# Shaping a minibinder against an S4 domain protein

The target, from an RNA-binding S4 domain-containing protein of Bacteroidota: MEFQLNGQEYIQLNDLLKVLSLVGTGGEAKIRILEGEVFLNGEVCQVIRKKLREGDVVQLGEMEILISA

The starting design, an 84-residue minibinder: SLSPAELAALVRRKARRLRRLLRRLRRKAPNSPRIMRIIRAARRNWREAVREGEPEALQDMIDVAKILLAEAGDPGDDDEDDDQ

The predicted pose of the binder on its target:
């Protein structure tokens, strides 16, 4: 799966999960991040507002998202 | 926009509220490995948010704590910014 920034410099991790409908609410996004369910570039990421830029790879469950320009 | 002093005061207020909410959550669910993982992560984010002066990061964690308290049957968490 790929998310295109389309001219934006970055997207925050919580917003990525919401935009891709991987969570039902913003509160759910925050909880899943704090629980340690999200990996960024192979390492767990528990920073809710983590800025994701071109080339970042986010993994949640079986889903893998490449952040692209 | 907030002055530096106003920003610092807001950060302190949210940090105190988050501390109270996390203590309450710990008391409500002392034997939940899931809740303890969330509390530990929130405490790490809390320390960073205070160091960096980021009230929005503190608010995110307040939101999570309120949701989890409501799920645990503790609806008495008002939206009051009160601290002792």
């Amino acid at each position: 799966m790929e998310f295109q920034l389309n001219g934006q410099e970055y997207i925050q991790l919580n917003d990525l999960l919401k935009v891709l409908s991987l969570v039902g609410t913003g509160g759910e996004a925050k909880i899943r991040i704090l629980e340690g369910e999200v990996f960024l570039n192979g390492e767990v990421c528990q920073v809710i507002r983590k800025k994701l830029r071109e080339g970042d790879v986010v993994q949640l469950g079986e889903m893998e998202i490449l952040i692209s320009a | 926009s907030l002055s530096p002093a106003e920003l610092a005061a807001l950060v302190r207020r949210k940090a105190r509220r988050l501390r109270r909410l996390l203590r309450r959550l710990r008391r409500k669910a002392p034997n939940s490995p899931r809740i303890m993982r969330i509390i530990r992560a929130a405490r790490r984010n809390w320390r960073e948010a205070v160091r960096e002066g980021e009230p929005e990061a503190l608010q995110d964690m307040i939101d999570v704590a309120k949701i989890l308290l409501a799920e645990a049957g503790d609806p008495g968490d008002d939206d009051e910014d009160d601290d002792q």

The site combines helical target residues (Gly27, Lys30, Ile31, Leu34 and Glu35) with a loop from Gln46 to Arg49. The binder's second helix lies against target Leu34, Glu35 and Gln46, while its third covers target Gly27, Lys30, Ile31, Leu34, Ile48 and Arg49.

All structures and outcomes here come from a prediction model, not from measurement, and real binding may differ. Each step mutates the current lead, the best binder so far, and is compared with it. Residues belong to the binder unless identified as the target's.

## 1. What does p.Asp63Glu do?

The predicted effect is neutral, and the starting design remains the current lead. On helix 3, Asp63 forms a salt bridge with target Lys30, and the slightly longer glutamate preserves both charge and pairing. Ile67 loses contact with target Ile31 at no evident net cost.

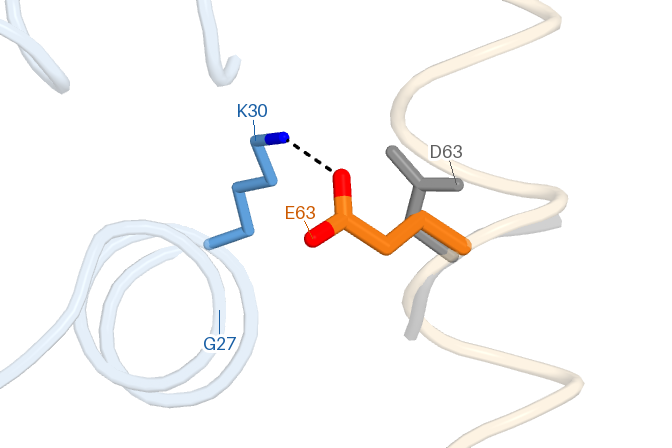
The p.Asp63Glu mutation, with the old side chain gray, the new one orange, and target Gly27 and Lys30 blue. Here and below, any dashes link polar atoms that lie close in one sampled model; the description keeps to bonds found in a majority of the models.

## 2. How does p.Ile38Trp + p.Asp63Gln fare?

It ranks far worse and is dropped. Ile38 on helix 2 normally rests against target Leu34 and Glu35, while Asp63 pairs with target Lys30. The model cannot place the variant reliably, so its contacts are unknown. Tryptophan's bulk, the missing negative charge, or both could be responsible.

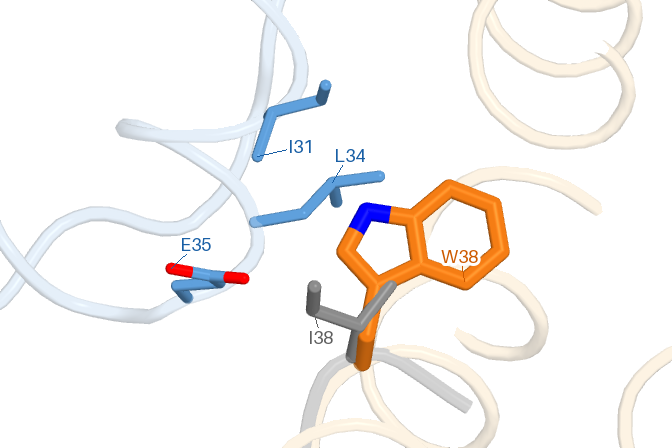
The p.Ile38Trp mutation with target Ile31, Leu34 and Glu35.

## 3. What follows from p.Ala41Ile + p.Ile67Pro?

The calculation strongly disfavors the pair. In the current lead, Ala41 on helix 2 meets target Leu34 and Gln46, and Ile67 on helix 3 covers target Gly27 and Ile31. No dependable complex emerges for the variant. Isoleucine may crowd the alanine's space, while proline, lacking a backbone amide hydrogen, may disrupt helix 3.

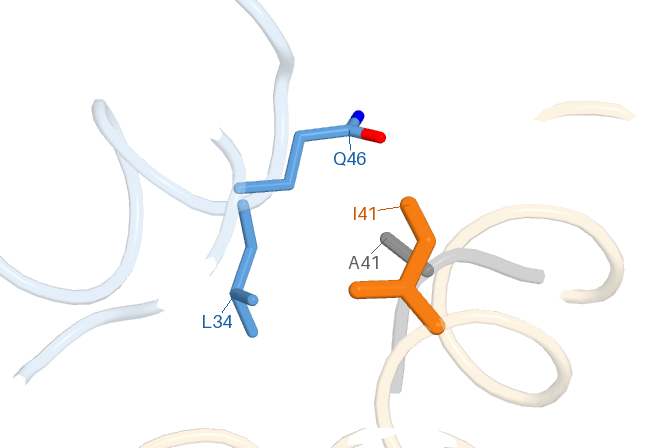
A view of p.Ala41Ile beside target Leu34 and Gln46.

## 4. What happens with p.Met61Leu?

The variant is predicted to bind more tightly and becomes the current lead. Met61 on helix 3 has no consistent target contact, whereas Leu61 settles against target Leu34. Leucine is branched and less flexible than methionine, which plausibly helps it present a well-defined hydrophobic surface.

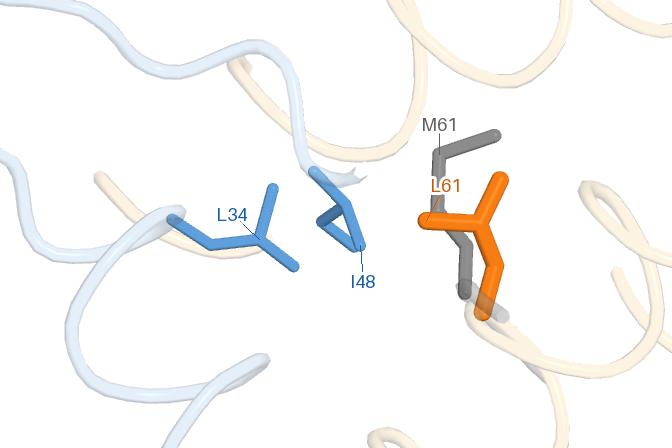
The p.Met61Leu mutation near target Leu34 and Ile48.

## 5. Does p.Asp82Glu change the prediction?

The ranking is essentially unchanged, so Asp82 stays. This position lies in the loop at the binder's acidic tail, and neither residue engages the target steadily. The swap conserves charge and gives the interface nothing new.

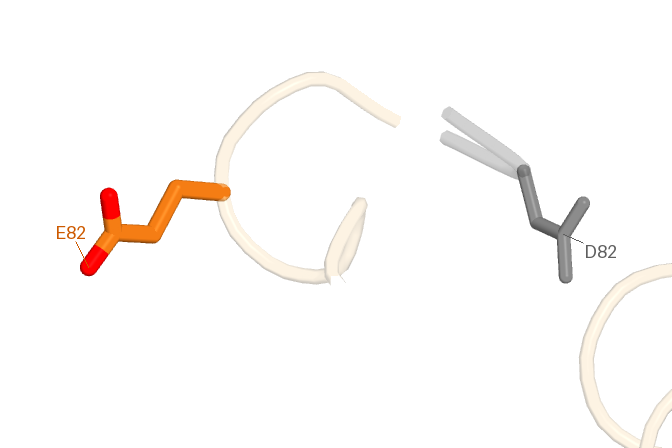
The p.Asp82Glu mutation, with the old binder superimposed on the new pose and no target residue close enough to draw.

## 6. How does the model respond to p.Asp60Tyr?

The predicted effect is strongly negative. Asp60 on helix 3 lies against target Lys30 and Ile48 and forms salt bridges with target Lys30 and Arg49. Tyrosine keeps the packing and reaches target Asn14, but gives up the ionic pairing. Ala41 also parts from target Gln46. Extra aromatic surface seems a poor substitute for negative charge at this basic patch.

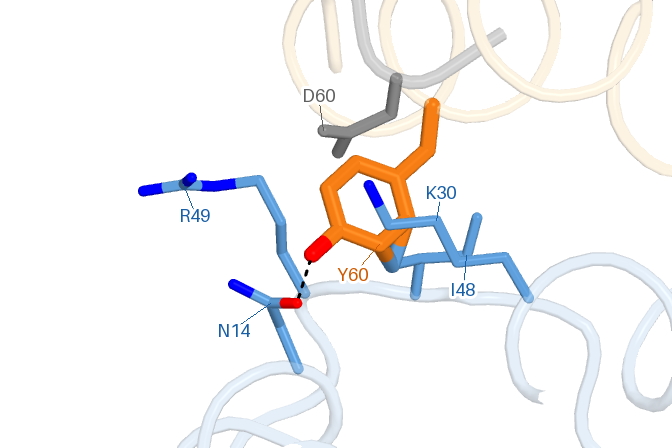
The p.Asp60Tyr mutation among target Asn14, Lys30, Ile48 and Arg49.

## 7. Where does p.Arg37Ile + p.Ile38His rank?

Far worse than the current lead. On helix 2, Arg37 only grazes target Leu34 and Glu35, and Ile37 likewise brushes these and target Gln46. His38 retains the contacts of Ile38, adding packing against target Ile31 and a hydrogen bond to target Glu35.

These gains do not explain the result. Partly burying a polar ring may be costly, as may removing a positive charge near target Glu35.

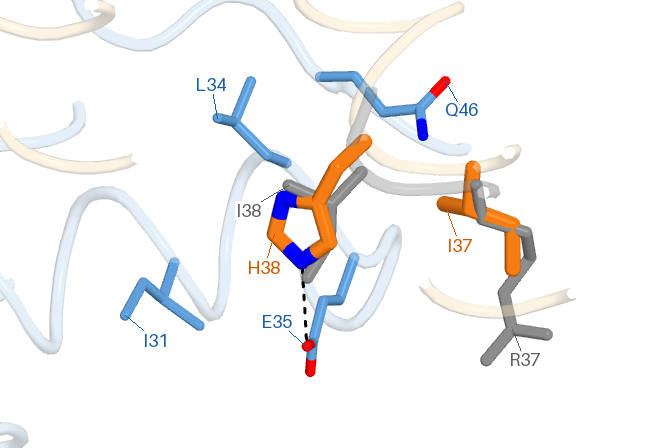
The p.Arg37Ile + p.Ile38His pair with target Ile31, Leu34, Glu35 and Gln46.

## 8. What comes of p.Ala15Gly + p.Asp63Glu?

By the model, this design is more likely to bind, and both mutations enter the current lead. Position 15 on helix 1 has no lasting target contact as alanine or glycine, and Glu63 maintains the salt bridge to target Lys30. The contacts leave the gain unexplained. Glu63 alone is neutral in step 1, but that design lacks Leu61, so Gly15 cannot safely take the credit.

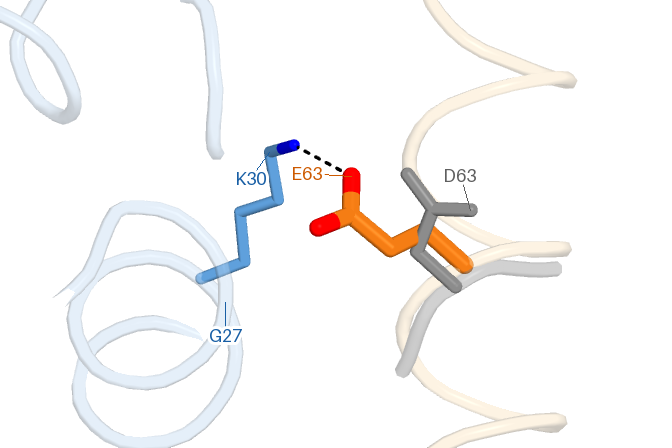
A view of p.Asp63Glu with target Gly27 and Lys30.

## 9. What is the effect of p.Asn45Met + p.Asp60Glu?

The pair is predicted to bind more weakly and is not kept. Asn45 on helix 2 hydrogen-bonds to the backbone of target Gln46 and Ile48, whereas methionine simply leans on target Gln46 and Val47. Glu60 preserves the aspartate's salt bridges and adds packing against target Arg49.

Elsewhere, Leu61 regains a contact with target Leu34 that the current lead lacks, while Ile38 loses target Leu34 and Ala41 loses target Gln46. The missing hydrogen bonds are a plausible cause, though the longer acid may also shift the fit.

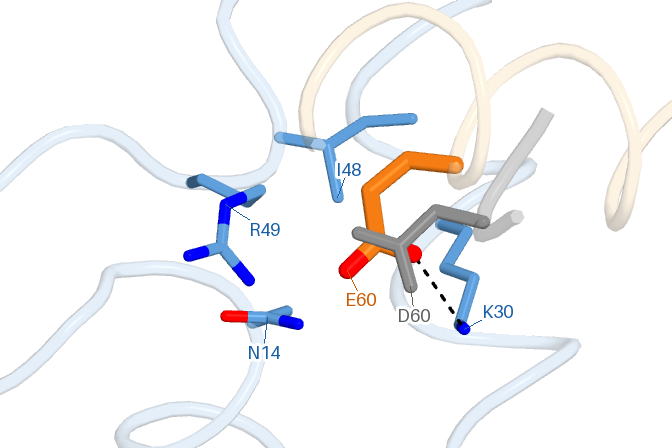
The p.Asp60Glu mutation with target Asn14, Lys30, Ile48 and Arg49.

## 10. How does p.Asn45Trp + p.Asp60Met compare?

It is far less likely to bind, by the model, and has no trustworthy bound arrangement. Tryptophan is unlikely to reproduce the compact asparagine's bonds to the target backbone, and methionine cannot form salt bridges with target Lys30 and Arg49. The binder probably loses much of its polar hold on the target loop.

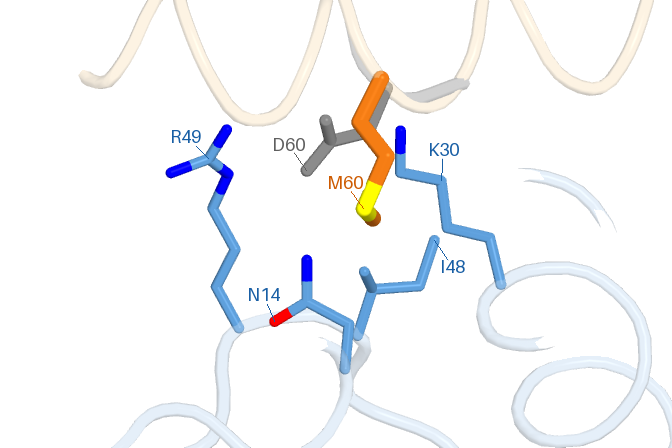
The p.Asp60Met mutation, with the variant overlaid on the earlier design's pose, beside target Asn14, Lys30, Ile48 and Arg49.

## 11. What does p.Val64Gln bring?

A large negative effect is predicted. Val64 on helix 3 sits among target Lys30, Ile31 and Leu34. Glutamine touches the same residues, but Asp60 separates from target Ile48, and Ile67 from target Gly27 and Ile31. A longer, polar side chain appears to suit this largely hydrophobic spot poorly and to unsettle its neighbors along the helix.

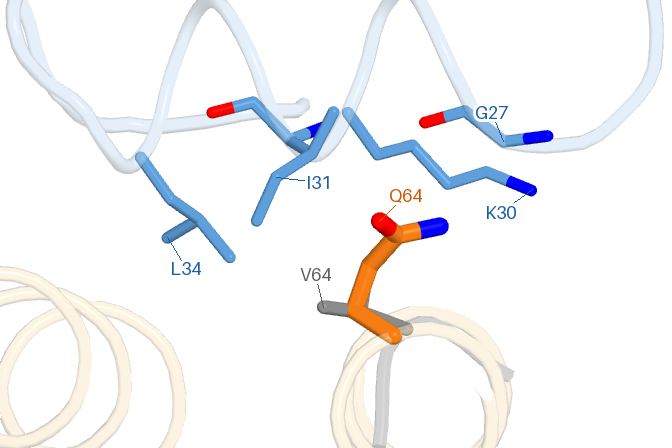
The p.Val64Gln mutation amid target Gly27, Lys30, Ile31 and Leu34.

## 12. How is p.Ala41Leu + p.Ala57Glu judged?

It is heavily disfavored by the calculation. Leu41 still meets target Leu34 and Gln46, and position 57 on helix 3 only skims target Arg49 before and after. However, Ile38 loses target Leu34, Arg44 its hydrogen bond to target Gln46, and Asn45 its bond to the backbone of target Ile48. Leucine may wedge helix 2 away, although Glu57 could contribute.

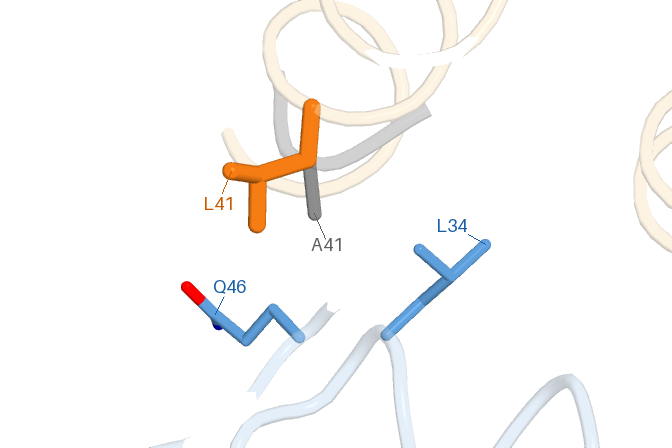
The p.Ala41Leu mutation next to target Leu34 and Gln46.

## 13. Does p.Ala42Leu make a difference?

It ranks about level with the current lead and is not adopted. Either side chain at this helix 2 position makes only glancing contact with target Leu34. Asp60 loses its salt bridge to target Lys30 and its packing with target Ile48, and Leu68 loses target Ile31. The contacts do not explain why these losses cost so little.

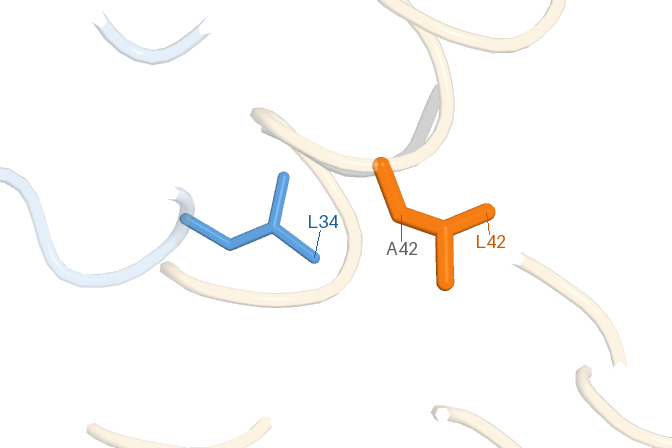
A view of p.Ala42Leu with target Leu34.

## 14. What results from p.Leu18Ala + p.Gly76Val?

The predicted effect is positive, and both mutations join the current lead. Neither position 18 on helix 1 nor position 76 in a loop makes sustained target contact, before or after. An indirect effect on the binder's own structure is possible, but the contacts offer no explanation and neither mutation is tested alone.

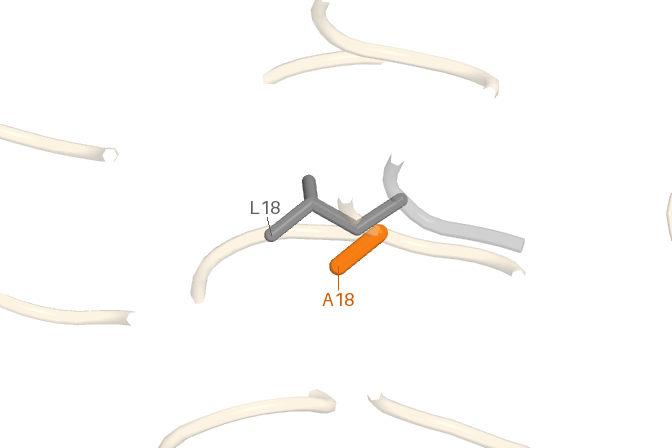
The p.Leu18Ala mutation, with no target residue near enough to show.

## 15. How does p.Ala41Ile + p.Val64Phe turn out?

The design ranks far worse, and its placement on the target is uncertain. Ala41 and Val64 normally approach target Leu34 from different helices. Enlarging both may leave too little room for close packing, in keeping with the poor showing of larger residues in steps 3, 11 and 12.

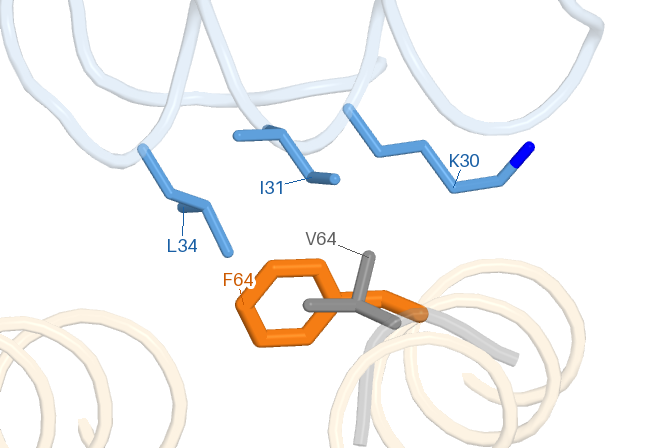
The p.Val64Phe mutation with target Lys30, Ile31 and Leu34.

## 16. What about p.Ala42Val + p.Val64Gln?

Much weaker binding is predicted, with no reliable geometry for the complex. In the current lead, Ala42 lies at the fringe of target Leu34, while Val64 nestles against target Lys30, Ile31 and Leu34. Gln64 alone is strongly disfavored in step 11, so it could account for this outcome, leaving the role of Val42 unresolved.

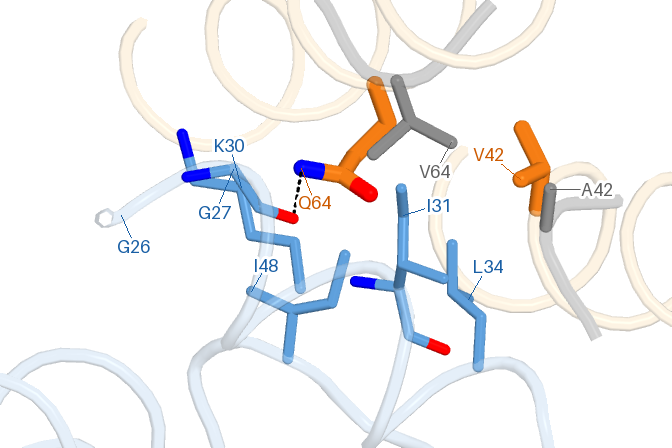
The p.Ala42Val + p.Val64Gln pair with target Gly26, Gly27, Lys30, Ile31, Leu34 and Ile48.

## 17. Where does p.Gly15Ala + p.Arg19Met stand?

The calculation shows no clear preference, so the current lead keeps Gly15 and Arg19. Neither helix 1 position has a steady target partner in either design. Restoring alanine without evident cost suggests that Gly15 is not essential, unless Met19 compensates.

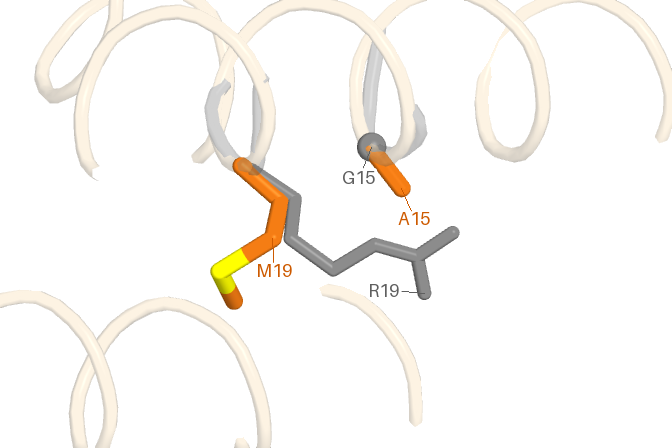
The p.Gly15Ala + p.Arg19Met pair, with no target residue within drawing range.

## 18. What does the model make of p.Arg37Gly + p.Ala42Leu?

It finds the variant much less likely to bind. In the current lead, Arg37 hydrogen-bonds to the backbone of target Glu35, a link glycine loses. Leu42 now rests against target Leu34, which alanine only brushes. Since Leu42 alone is neutral on an earlier lead, suspicion falls on Gly37, which removes a charge and may also loosen helix 2.

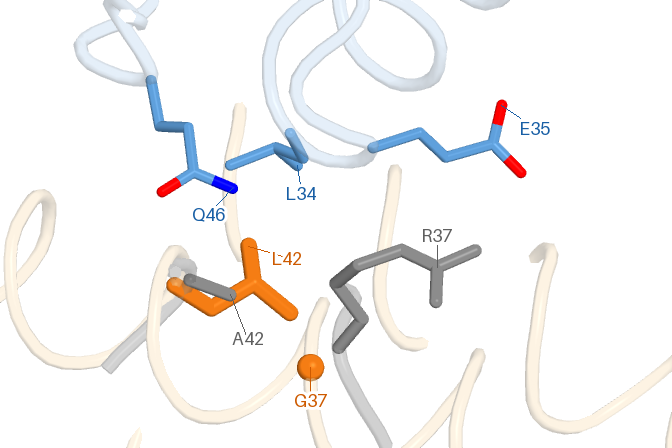
The p.Arg37Gly + p.Ala42Leu pair beside target Leu34, Glu35 and Gln46.

## 19. How does p.Ala42Val + p.Ala65Pro perform?

The predicted effect is sharply negative, and the current lead stands. Position 42 remains in marginal contact with target Leu34, and position 65 on helix 3 has no steady target contact either way. Yet Arg37 loses its bond to the backbone of target Glu35, and Val64 loses target Ile31. Proline may distort the helix beside Val64, though Val42 may share responsibility.

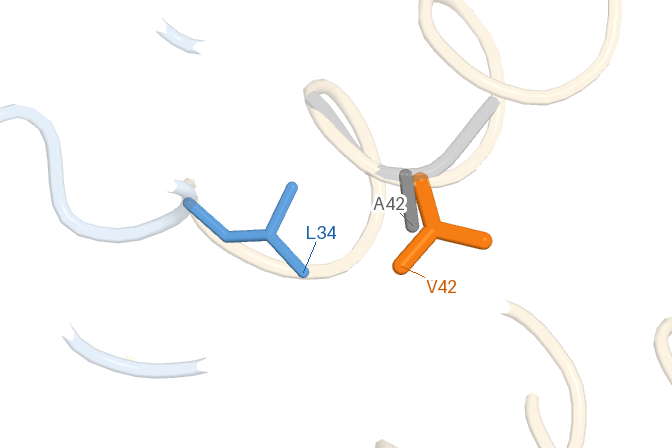
The p.Ala42Val mutation near target Leu34.

## The resulting design and what the target wants

The best design overall is the one from step 14: SLSPAELAALVRRKGRRARRLLRRLRRKAPNSPRIMRIIRAARRNWREAVREGEPEALQDLIEVAKILLAEAGDPVDDDEDDDQ

It carries p.Ala15Gly + p.Leu18Ala + p.Met61Leu + p.Asp63Glu + p.Gly76Val, ranks far better than the start, and has a confidently predicted interface.

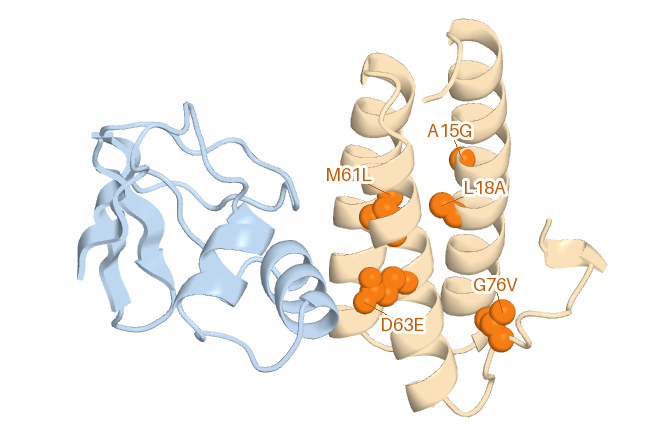
The whole final complex, with the target pale blue, the binder pale orange, and side chains that differ from the start as orange spheres.

The predictions favor a closely fitted hydrophobic center over target Ile31 and Leu34. Ile38, Val64, Ile67 and Leu68 supply aliphatic surface, and a small Ala41 fits against target Leu34 and Gln46. Leucine is preferred to methionine at position 61, although its contact with target Leu34 does not persist in the final design.

Around that center, the favored design matches charges and hydrogen bonds. Asp60 pairs with target Lys30 and Arg49, and either acid at position 63 can pair with target Lys30. Arg34 forms a salt bridge with target Glu35, whose backbone accepts a hydrogen bond from Arg37. At the target loop, Arg44 bonds to target Gln46, and Asn45 to the backbone of target Gln46 and Ile48.

The clearest things to avoid, each tested alone, are tyrosine in place of the acid at position 60 and glutamine at 64. Paired mutations also argue, less directly, against larger residues at 38, 41 and 64, hydrophobic replacements for Asn45, removing Arg37, and proline in helix 3. Overall, the predictions favor preserving the compact center and its polar rim while exploring positions outside them, where some gains arise that the contacts do not explain.